# A nanobody against a bacterial relaxase domain, edit by edit

## The starting interface

The starting design was a nanobody set against a bacterial Relaxase/Mobilisation nuclease domain-containing protein, which it touched with all three CDR loops and part of its framework. Every structure here, and every statement about binding, came from computational prediction rather than measurement.

Target sequence: MDKDYDILKVIWHADGGDEYSTNATKYPSNEDCVGLRGYGVDADDPATAKMQFDSLSKYHGNEGKNEFIQFMISPLKETAPDAETAMEIADQVLDPLKDEYLILIGAHKKEHQKSDYHTHGYVGTTNLETGKMLHPTNKLNYAMAQRMADTIQKPVELVIERKNKSPEPDSSQNGGNNTEKKKDFTRIFYPHKNTND

Starting nanobody: QVKLQQSGGGLVQPGGSLRLSCAASESIAKIVMAGWYRQAPGNQRELVATILRSRKTLYADSVKGRFTISRDNAKNTVYLQMNNLEPGDTAVYYCNLVGSGKKKGGNTYWGQGTQVTVSS

Structure prediction before any mutation:
């Protein structure tokens, strides 16, 4: 039997896709949405949020590059039995970034077997103070996963997924099962406990 | 806690000018980005202009060359100078200030709105 984990998934387009900002600012408030929070942006108006992200990016010469990092958090049902709990987990996990980056968080209800609520945290990559871009390095991704584990006091599976992987390069798959994805990286992070363990 | 007070709107003839002001009631420790937005009845809110702490600016195409955004850091005030006004500029104008911070609900502050009416 497989072990079930609370999941942090990091999603970033490797080729720097365009118009991603339109989808990123509209997706958090789609039909599945049961909660929204914004830091530096108007969470209740996707068009305004897009303008706020785009203005910062454009002023620092970052338009058209990898403008967002998405942190998707999929807690188990017992970890987040309601939308507010799922949102608070995401909010706390993203807390170190709030002073430096524009952030839009949407909580979605997905009636799935092991998880009822997902959050999608969209972090604009342009730093508010310096204009330098945030990159989803191993250092960042591991720190975020460790922070989630410490926040919920349960093990967390970090998943790093590349958005531009497709079935065509993966010729090992037959027709009829064309939704399969390869995971690039996964690792389990355990919460810190008492000091001097 | 922080209040934004807008002023300077009103009724003006086509070709006329107005200057909008947006003042914070207290010092916002760091205003990293400020902007003006407008909304006409039945339309979505749209960006008019933004200005960074570095004073770099961005304008909507419909207002380029006619509108100028500026900021006075000593007064924590942002201005929008609107020249050569057209009936299509009629809207409620909102200022927005972005500061740094972790405050729940974000570090974004909105003014109350001011009506601009361009009528012949």
């Amino acid at each position: 039997m497989d072990k079930d984990y609370d999941i942090l998934k990091v999603i970033w387009h490797a080729d720097g896709g365009d118009e991603y900002s339109t989808n990123a600012t509209k997706y958090p408030s789609n039909e599945d949405c049961v909660g929204l929070r914004g830091y530096g942006v108007d969470a209740d108006d996707p068009a305004t949020a897009k303008m706020q992200f785009d203005s910062l990016s454009k002023y620092h010469g970052n338009e058209g590059k990898n403008e967002f990092i998405q942190f998707m958090i999929s807690p188990l049902k017992e970890t987040a039995p309601d939308a507010e709990t799922a949102m608070e987990i995401a909010d706390q996990v993203l807390d170190p970034l709030k002073d430096e980056y524009l952030i839009l968080i949407g909580a979605h209800k997905k009636e799935h077997q092991k998880s009822d609520y997902h959050t999608h945290g969209y972090v604009g990559t342009t730093n508010l103070e310096t204009g330098k871009m945030l990159h989803p390095t191993n250092k960042l991704n591991y720190a975020m996963a460790q922070r989630m584990a410490d926040t919920i006091q349960k093990p967390v599976e970090l998943v790093i997924e590349r958005k531009n992987k497709s079935p065509e390069p993966d010729s090992s798959q037959n027709g009829g099962n064309n939704t399969e994805k390869k995971k690039d990286f996964t690792r389990i992070f355990y919460p810190h406990k008492n000091t001097n363990d | 806690q922080v209040k934004l007070q807008q002023s300077g709107g009103g009724l003006v003839q086509p070709g006329g000018s107005l200057r909008l002001s947006c003042a914070a009631s207290e010092s916002i420790a760091k205003i990293v980005m400020a902007g003006w937005y407008r909304q006409a009845p039945g339309n979505q809110r749209e960006l008019v202009a933004t200005i960074l702490r570095s004073r770099k600016t961005l304008y909507a195409d419909s207002v380029k060359g006619r509108f100028t955004i500026s900021r006075d850091n000593a007064k924590n005030t942002v201005y929008l100078q609107m020249n050569n006004l057209e009936p299509g500029d009629t809207a409620v104008y909102y200022c927005n200030l972005v500061g740094s911070g972790k405050k729940k609900g974000g570090n974004t502050y909105w003014g109350q709105g001011t009506q601009v009416t361009v009528s012949s």

Residues are numbered sequentially along each chain, with no antibody numbering scheme. Target residues are identified as such, and all others belong to the binder.

In the framework, Y37 and L47 rested on target M51, while R45 formed a salt bridge with target D42. CDR1 placed V32 against target L128. CDR2 lay along the helix bearing target Y59, with R53 paired to target E129. CDR3 stretched from target G40 and Q52 to an acidic patch formed by target D95 and D99. Each new design was compared with the incumbent, the best design up to that point.

## CDR1 and CDR2

The first design carried V32H and was predicted to be neutral. Valine had touched only target L128. Histidine kept that contact and also reached target D99, while L52 came away from target Y59. The longer reach brought no net benefit, so the starting design remained the incumbent.

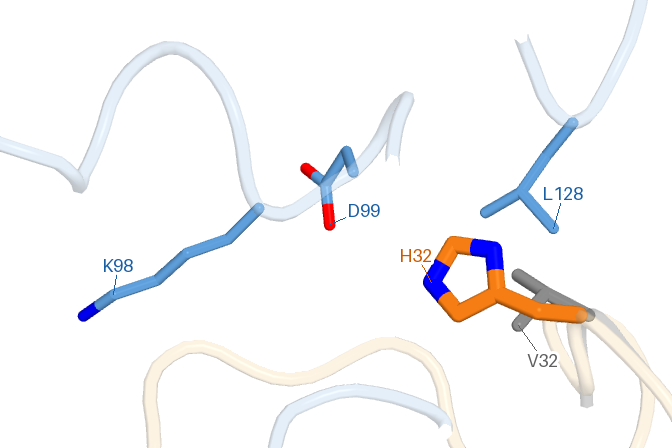
V32H near target K98, D99 and L128, with the old side chain in gray, the new one in orange and target residues in blue. Dashes in these pictures mark polar contacts in a single prediction; a bond that most other predictions lack is treated as absent in the text.

With R53Y+L58F, predicted affinity stayed about the same. Tyrosine gave up the salt bridge to target E129 and found no lasting partner. Phenylalanine kept leucine's contacts with target S55 and K58 and added target Y59, while L52 gained target L56. Extra packing may have offset the lost charge pair, but this design could not separate the effects. Neither edit was kept.

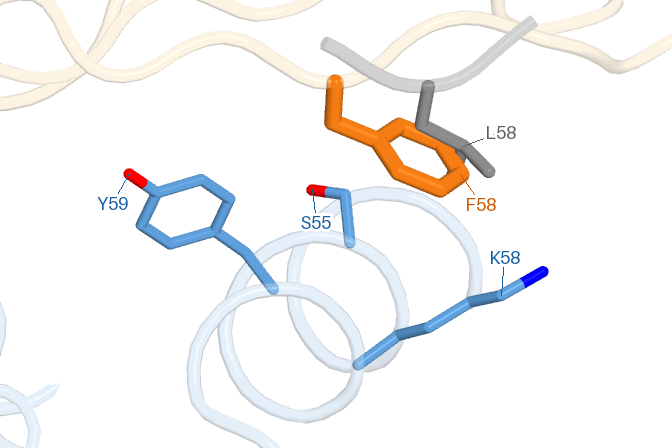
L58F beside target S55, K58 and Y59.

## CDR3, from the acidic patch to target G40

S100K+K102R was predicted to be tolerated, without any gain. Serine had only grazed target D99, and lysine did no more than graze target D99 and E129. At position 102, arginine retained the salt bridge to target D95 and exchanged packing on target D99 for a salt bridge. Positive charge suits an acidic patch in principle, but exposed charge pairs compete with water, which may explain the flat result. The incumbent stayed.

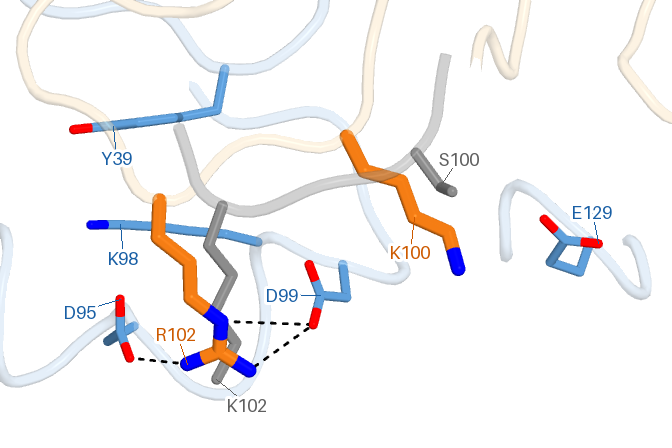
S100K+K102R with target Y39, D95, K98, D99 and E129.

The model rated G105R+N107Q about as likely to bind as the incumbent. Glycine had brushed target Y39, and arginine made no consistent contact. N107 had hydrogen-bonded to the backbone of target G40, whereas the longer glutamine merely skimmed target G38 and Y39. K102 also lost its packing against the acidic patch. The contacts did not explain why these losses cost so little, and the pair was set aside.

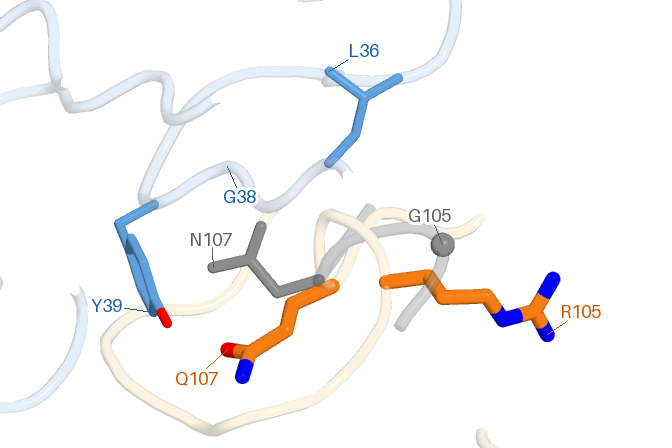
G105R+N107Q near target L36, G38 and Y39.

Next came T108N, and predicted affinity increased greatly. Threonine had simply rested on target G40. Asparagine lay against both target G40 and V41 and formed a hydrogen bond with target Q52. Elsewhere in the loop, S100 settled against target D99 and K104 against target R37. Asparagine's amide reaches farther than threonine's hydroxyl and offers separate donor and acceptor groups, which probably suited this stretch of backbone and polar side chains. This design became the incumbent.

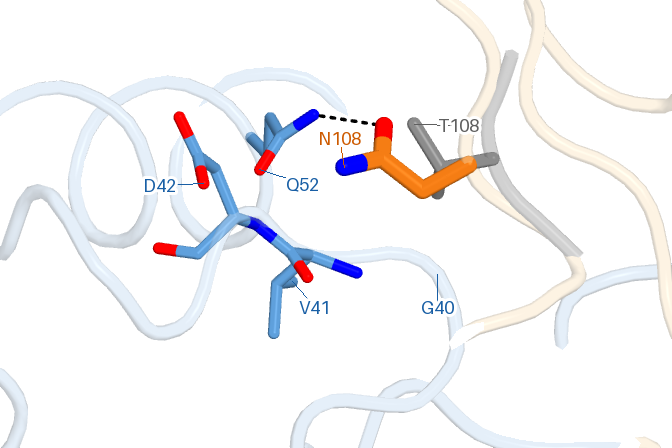
T108N among target G40, V41, D42 and Q52.

On that background, K102R was predicted to diminish binding. Lysine now lay against target D95, K98 and D99, with salt bridges to both aspartates, and arginine reproduced all of this. The only visible loss was the packing of S100 on target D99. The bulkier group may have disturbed its neighbor, although the contacts offered little explanation. Lysine stayed.

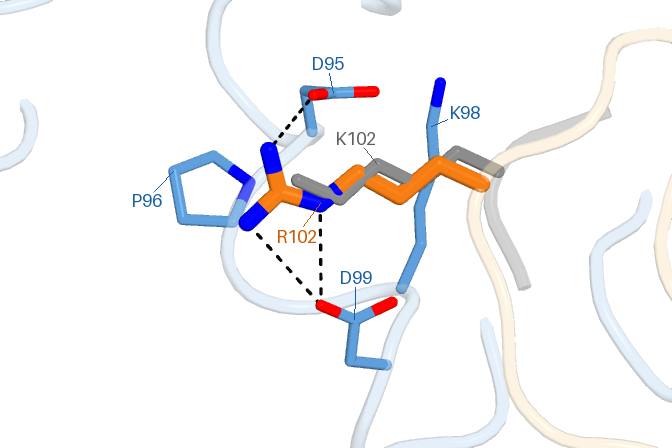
K102R with target D95, P96, K98 and D99.

## CDR1 and CDR3 around target D99 and Q52

V32L was predicted to be beneficial. Where valine had touched target L128 alone, leucine spanned target L128 and D99. Around it, M33 moved from target Q52 to target L128, S100 traded packing on target D99 for a hydrogen bond, and the backbone of G101 bonded to the same aspartate. N96 lost its hydrogen bond to target Q52.

Histidine had reached the same target residues without benefit, though in an earlier background. Reach alone therefore seemed insufficient, and leucine's hydrophobic surface may have been the better partner for target L128. The edit joined T108N in the incumbent.

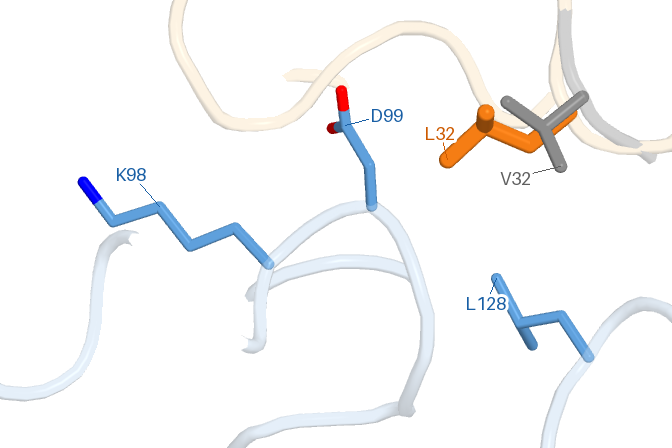
V32L near target K98, D99 and L128.

G101R made the design far less likely to bind, by the model. Glycine's backbone hydrogen bond to target D99 disappeared, and arginine hardly touched that residue. L32 also left target L128, and K102 stopped packing on target D95. Glycine permits turns that other residues adopt poorly, so the shape of the loop may have mattered more than an added positive charge. The edit was dropped.

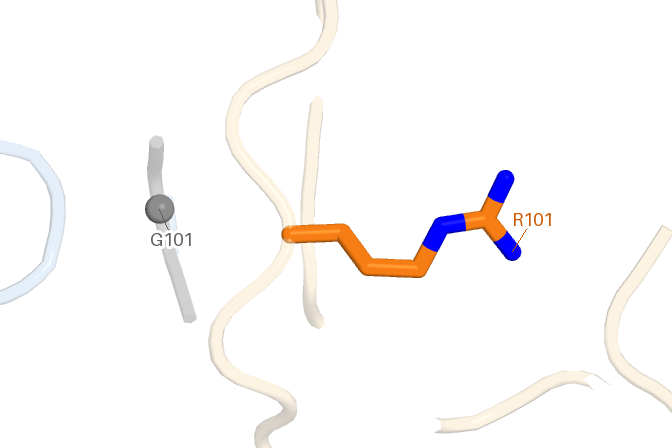
G101R, with no target residue close enough to be drawn.

For N96H+N107W, predicted affinity decreased. Histidine turned a marginal contact with target Q52 into a hydrogen bond. Tryptophan, however, only brushed target G40, where asparagine had bonded to that residue's backbone and lain against target Y39. The loss at position 107 was a plausible cause, but the edits were not tested separately, and an earlier design had shed the same bond without penalty. Both asparagines were retained.

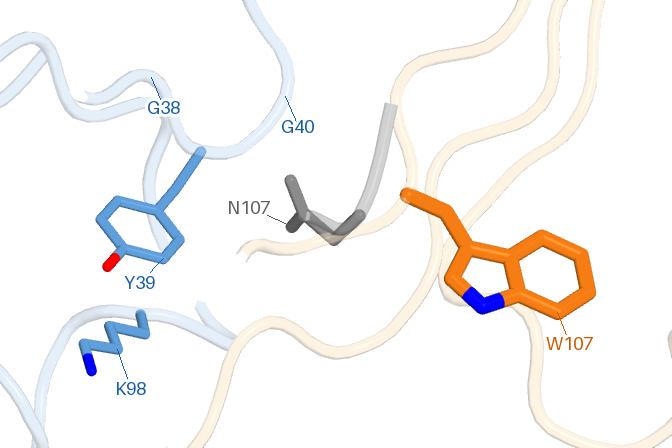
N107W beside target G38, Y39, G40 and K98.

## The loops facing target E129 and D99

The design with S54G+S100G was predicted to be severely damaging. S54 had hydrogen-bonded to target E129 and S100 to target D99, and each glycine kept only a glancing contact. N107 also lost its bond to the backbone of target G40, although K102 gained a salt bridge with target D95. Serine hydroxyls are compact donors for carboxylates, so removing them, and perhaps loosening both loops, offered a likely explanation. The share of each edit was unknown, and neither went forward.

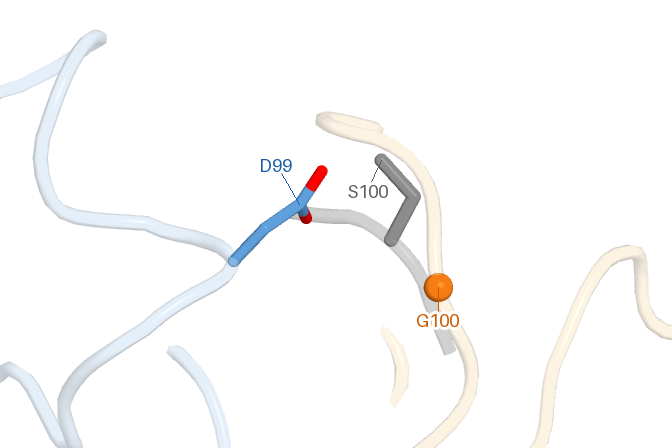
S100G next to target D99.

S54N, tested alone, sharply decreased predicted affinity. Serine's hydrogen bond to target E129 vanished, and asparagine found no stable contact in its place. Across the interface, N108 and W110 both lost hydrogen bonds to target D42. Asparagine can donate hydrogen bonds too, so the position appeared to need serine's particular length and geometry, a reading that also fitted the glycine design. The incumbent was unchanged.

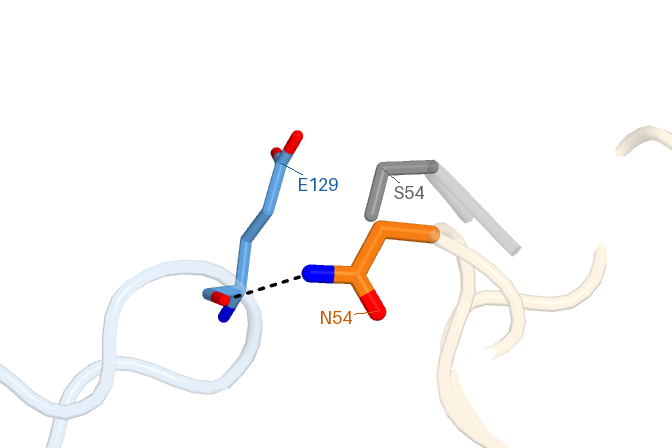
S54N next to target E129.

R53Y returned on its own and was predicted to be strongly deleterious. In this incumbent, R53 held target E129 through a backbone hydrogen bond, whereas tyrosine only leaned against it. L32 and S100 lost their contacts with target D99, and N107 left target Y39. New salt bridges from K30 to target E129 and from K102 to target D95 did not compensate, nor did M33 meeting target L102.

The same edit had been tolerated alongside L58F in the starting design. Either that partner had masked its cost, or the interface had since come to depend on an arrangement that tyrosine upset. Arginine stayed.

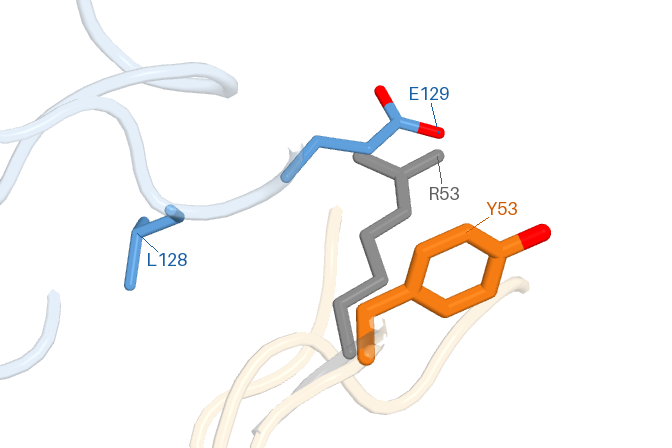
R53Y beside target L128 and E129.

L52T+K103G was predicted to boost binding. Leucine had rested against target E129, and threonine kept that contact while adding a hydrogen bond. K56 also gained a bond to the backbone of target T130. In CDR3, K103 had lacked a regular partner, and glycine lightly touched target D95 and K98. A hydroxyl plausibly suited the glutamate better than a hydrocarbon did, while glycine may have eased the CDR3 turn. Neither edit could be credited alone, and both entered the incumbent.

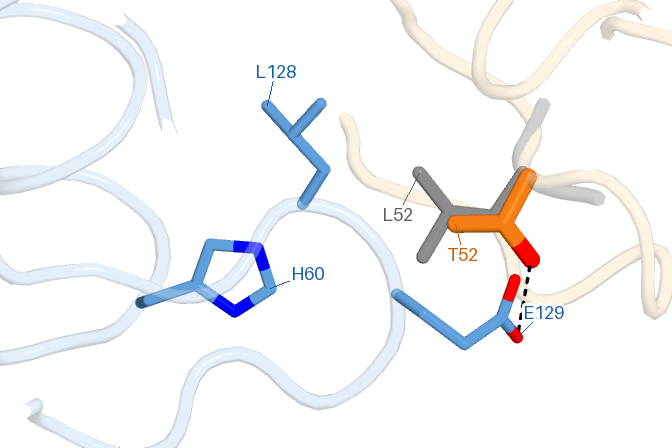
L52T with target H60, L128 and E129.

## The tip of CDR3

K102Y left predicted affinity essentially unchanged. Lysine had been packing against target D95 and D99 without a salt bridge, and tyrosine packed against the same residues. This suggested that a positive charge was dispensable here, provided the side chain covered a similar surface. The edit was not adopted.

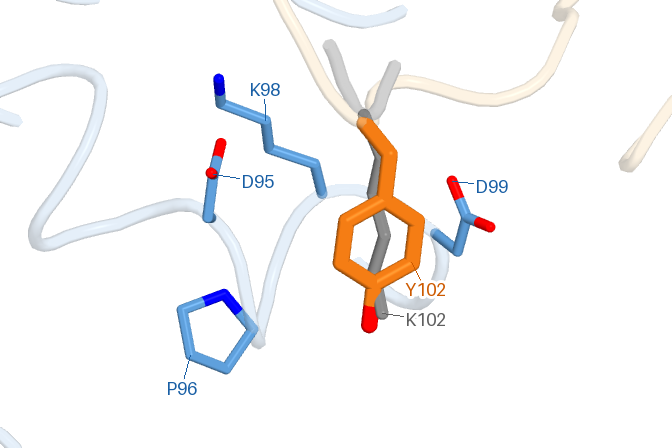
K102Y near target D95, P96, K98 and D99.

K102R, tried again on this incumbent, was predicted to be neutral. Arginine replaced lysine's packing on target D95 and D99 with salt bridges to both. In none of the backgrounds tested had that attractive-looking pairing produced a better design, perhaps because the cost of stripping water from the charges cancelled the gain. Lysine again stayed.

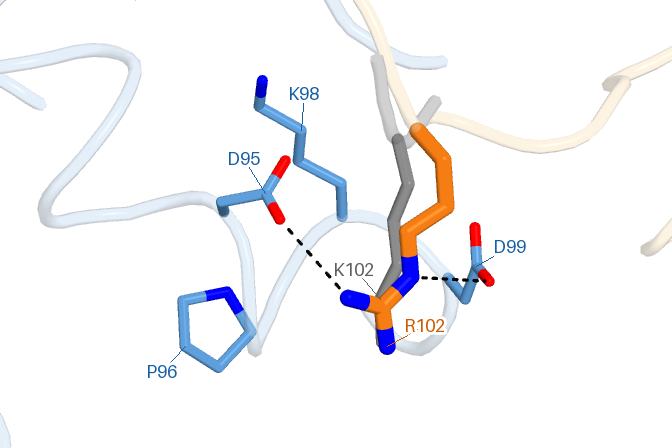
K102R beside target D95, P96, K98 and D99.

G105I made binding neither more nor less likely, by the model. Glycine had no persistent contact, whereas isoleucine lay against target R37. K102 also reached target P96, and the backbones of G103 and K104 bonded to target D95 and Y39, respectively. Ordering a flexible loop carries a cost, which may have absorbed the benefit of these contacts. The incumbent held.

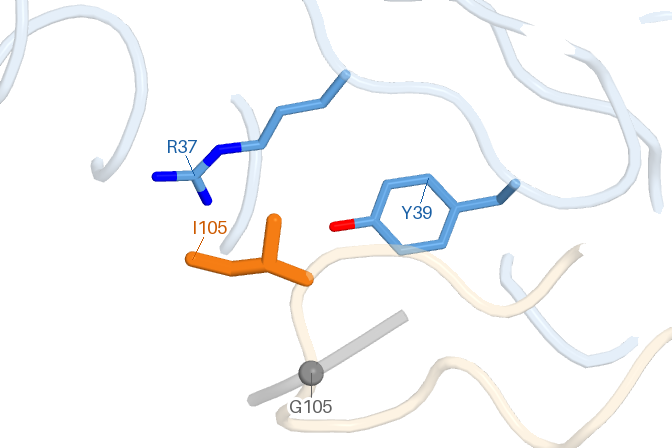
G105I near target R37 and Y39.

G101R+K104Q was predicted to diminish binding. Position 104 had no steady partner as either lysine or glutamine. This time R101 preserved the backbone bond to target D99 and touched target Y39, but its charge came close to the like charge of target K98, and K102 again lost its packing on target D95. Both designs containing R101 had fared poorly, with or without that backbone bond, which suggested that the site accommodated a large cation badly. Neither edit was kept.

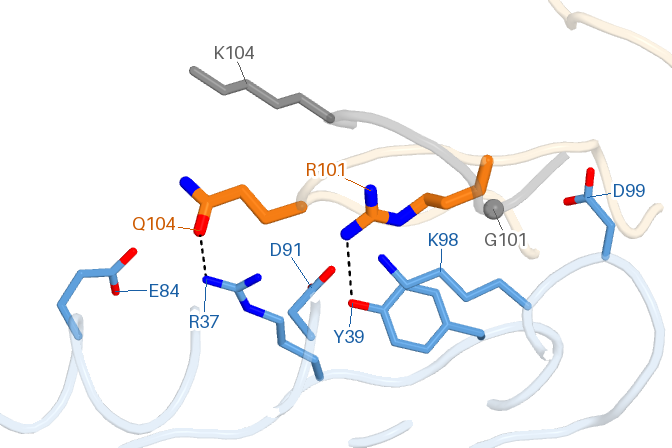
G101R+K104Q with target R37, Y39, E84, D91, K98 and D99.

## CDR1 beside target L128

With L32D, predicted affinity decreased steeply. Leucine had spanned target D99 and L128, but aspartate kept only the latter contact, and the nanobody shifted on the target. L47 left target S55, and T52 lost both its packing and its hydrogen bond with target E129. A carboxylate was probably repelled by target D99 and poorly matched to the target's leucine. That fitted the other variants here, among which the longer aliphatic side chain had done best. The edit was rejected.

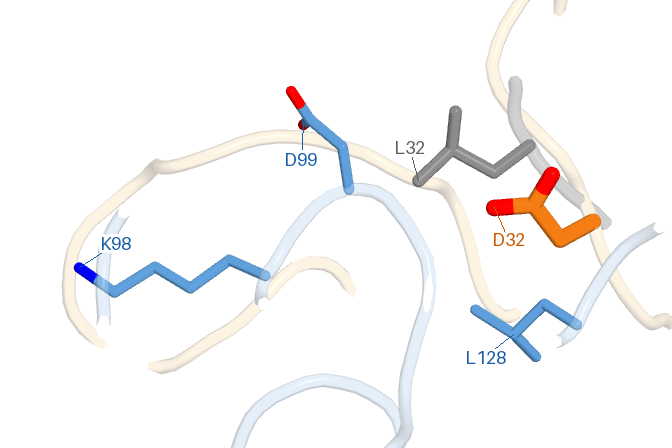
L32D near target K98, D99 and L128.

## The whole interface

The best design overall carried V32L+L52T+K103G+T108N. By the model, it was far more likely to bind than the starting nanobody, and its interface was predicted with confidence.

Final nanobody: QVKLQQSGGGLVQPGGSLRLSCAASESIAKILMAGWYRQAPGNQRELVATITRSRKTLYADSVKGRFTISRDNAKNTVYLQMNNLEPGDTAVYYCNLVGSGKGKGGNNYWGQGTQVTVSS

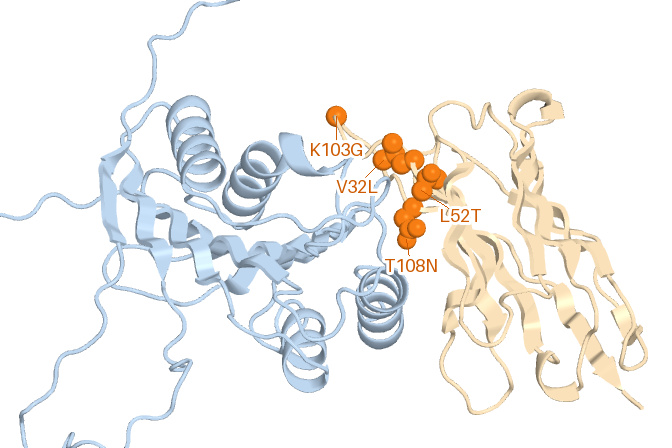
The final complex, with the target in pale blue, the binder in pale orange and the side chains that differ from the start as orange spheres.

What did this target want from a binder? Along target Y39 to D42, the predictions favored compact amides. N108, the source of the largest predicted gain, ended up packed against target G40 and V41 and hydrogen-bonded to the backbone of target V41 and to target D42, flanked by N107 and W110. Between target L128 and D99, they favored a hydrophobic side chain of leucine's reach at position 32. Y37, R45, L47 and L58 covered the target helix running through M51 and Y59, although that region was little tested.

At the target's carboxylates, the predictions favored small hydroxyl residues and backbone hydrogen bonds. T52, S54 and the backbone of R53 surrounded target E129, while S100 and the backbone of G101 held target D99. The benefit of T52 was seen only together with G103. Position 102 accepted lysine, tyrosine or arginine in the final background, and position 105 accepted isoleucine without gain.

The predictions argued against an acid at position 32, arginine at 101, replacing the serine at 54 and, in the later interface, tyrosine at 53. They also disfavored the paired enlargement of N96 and N107. Extra salt bridges and extra bulk were unreliable guides on this surface, where the model preferred modestly sized side chains that fitted their partners and left the neighboring loops in place.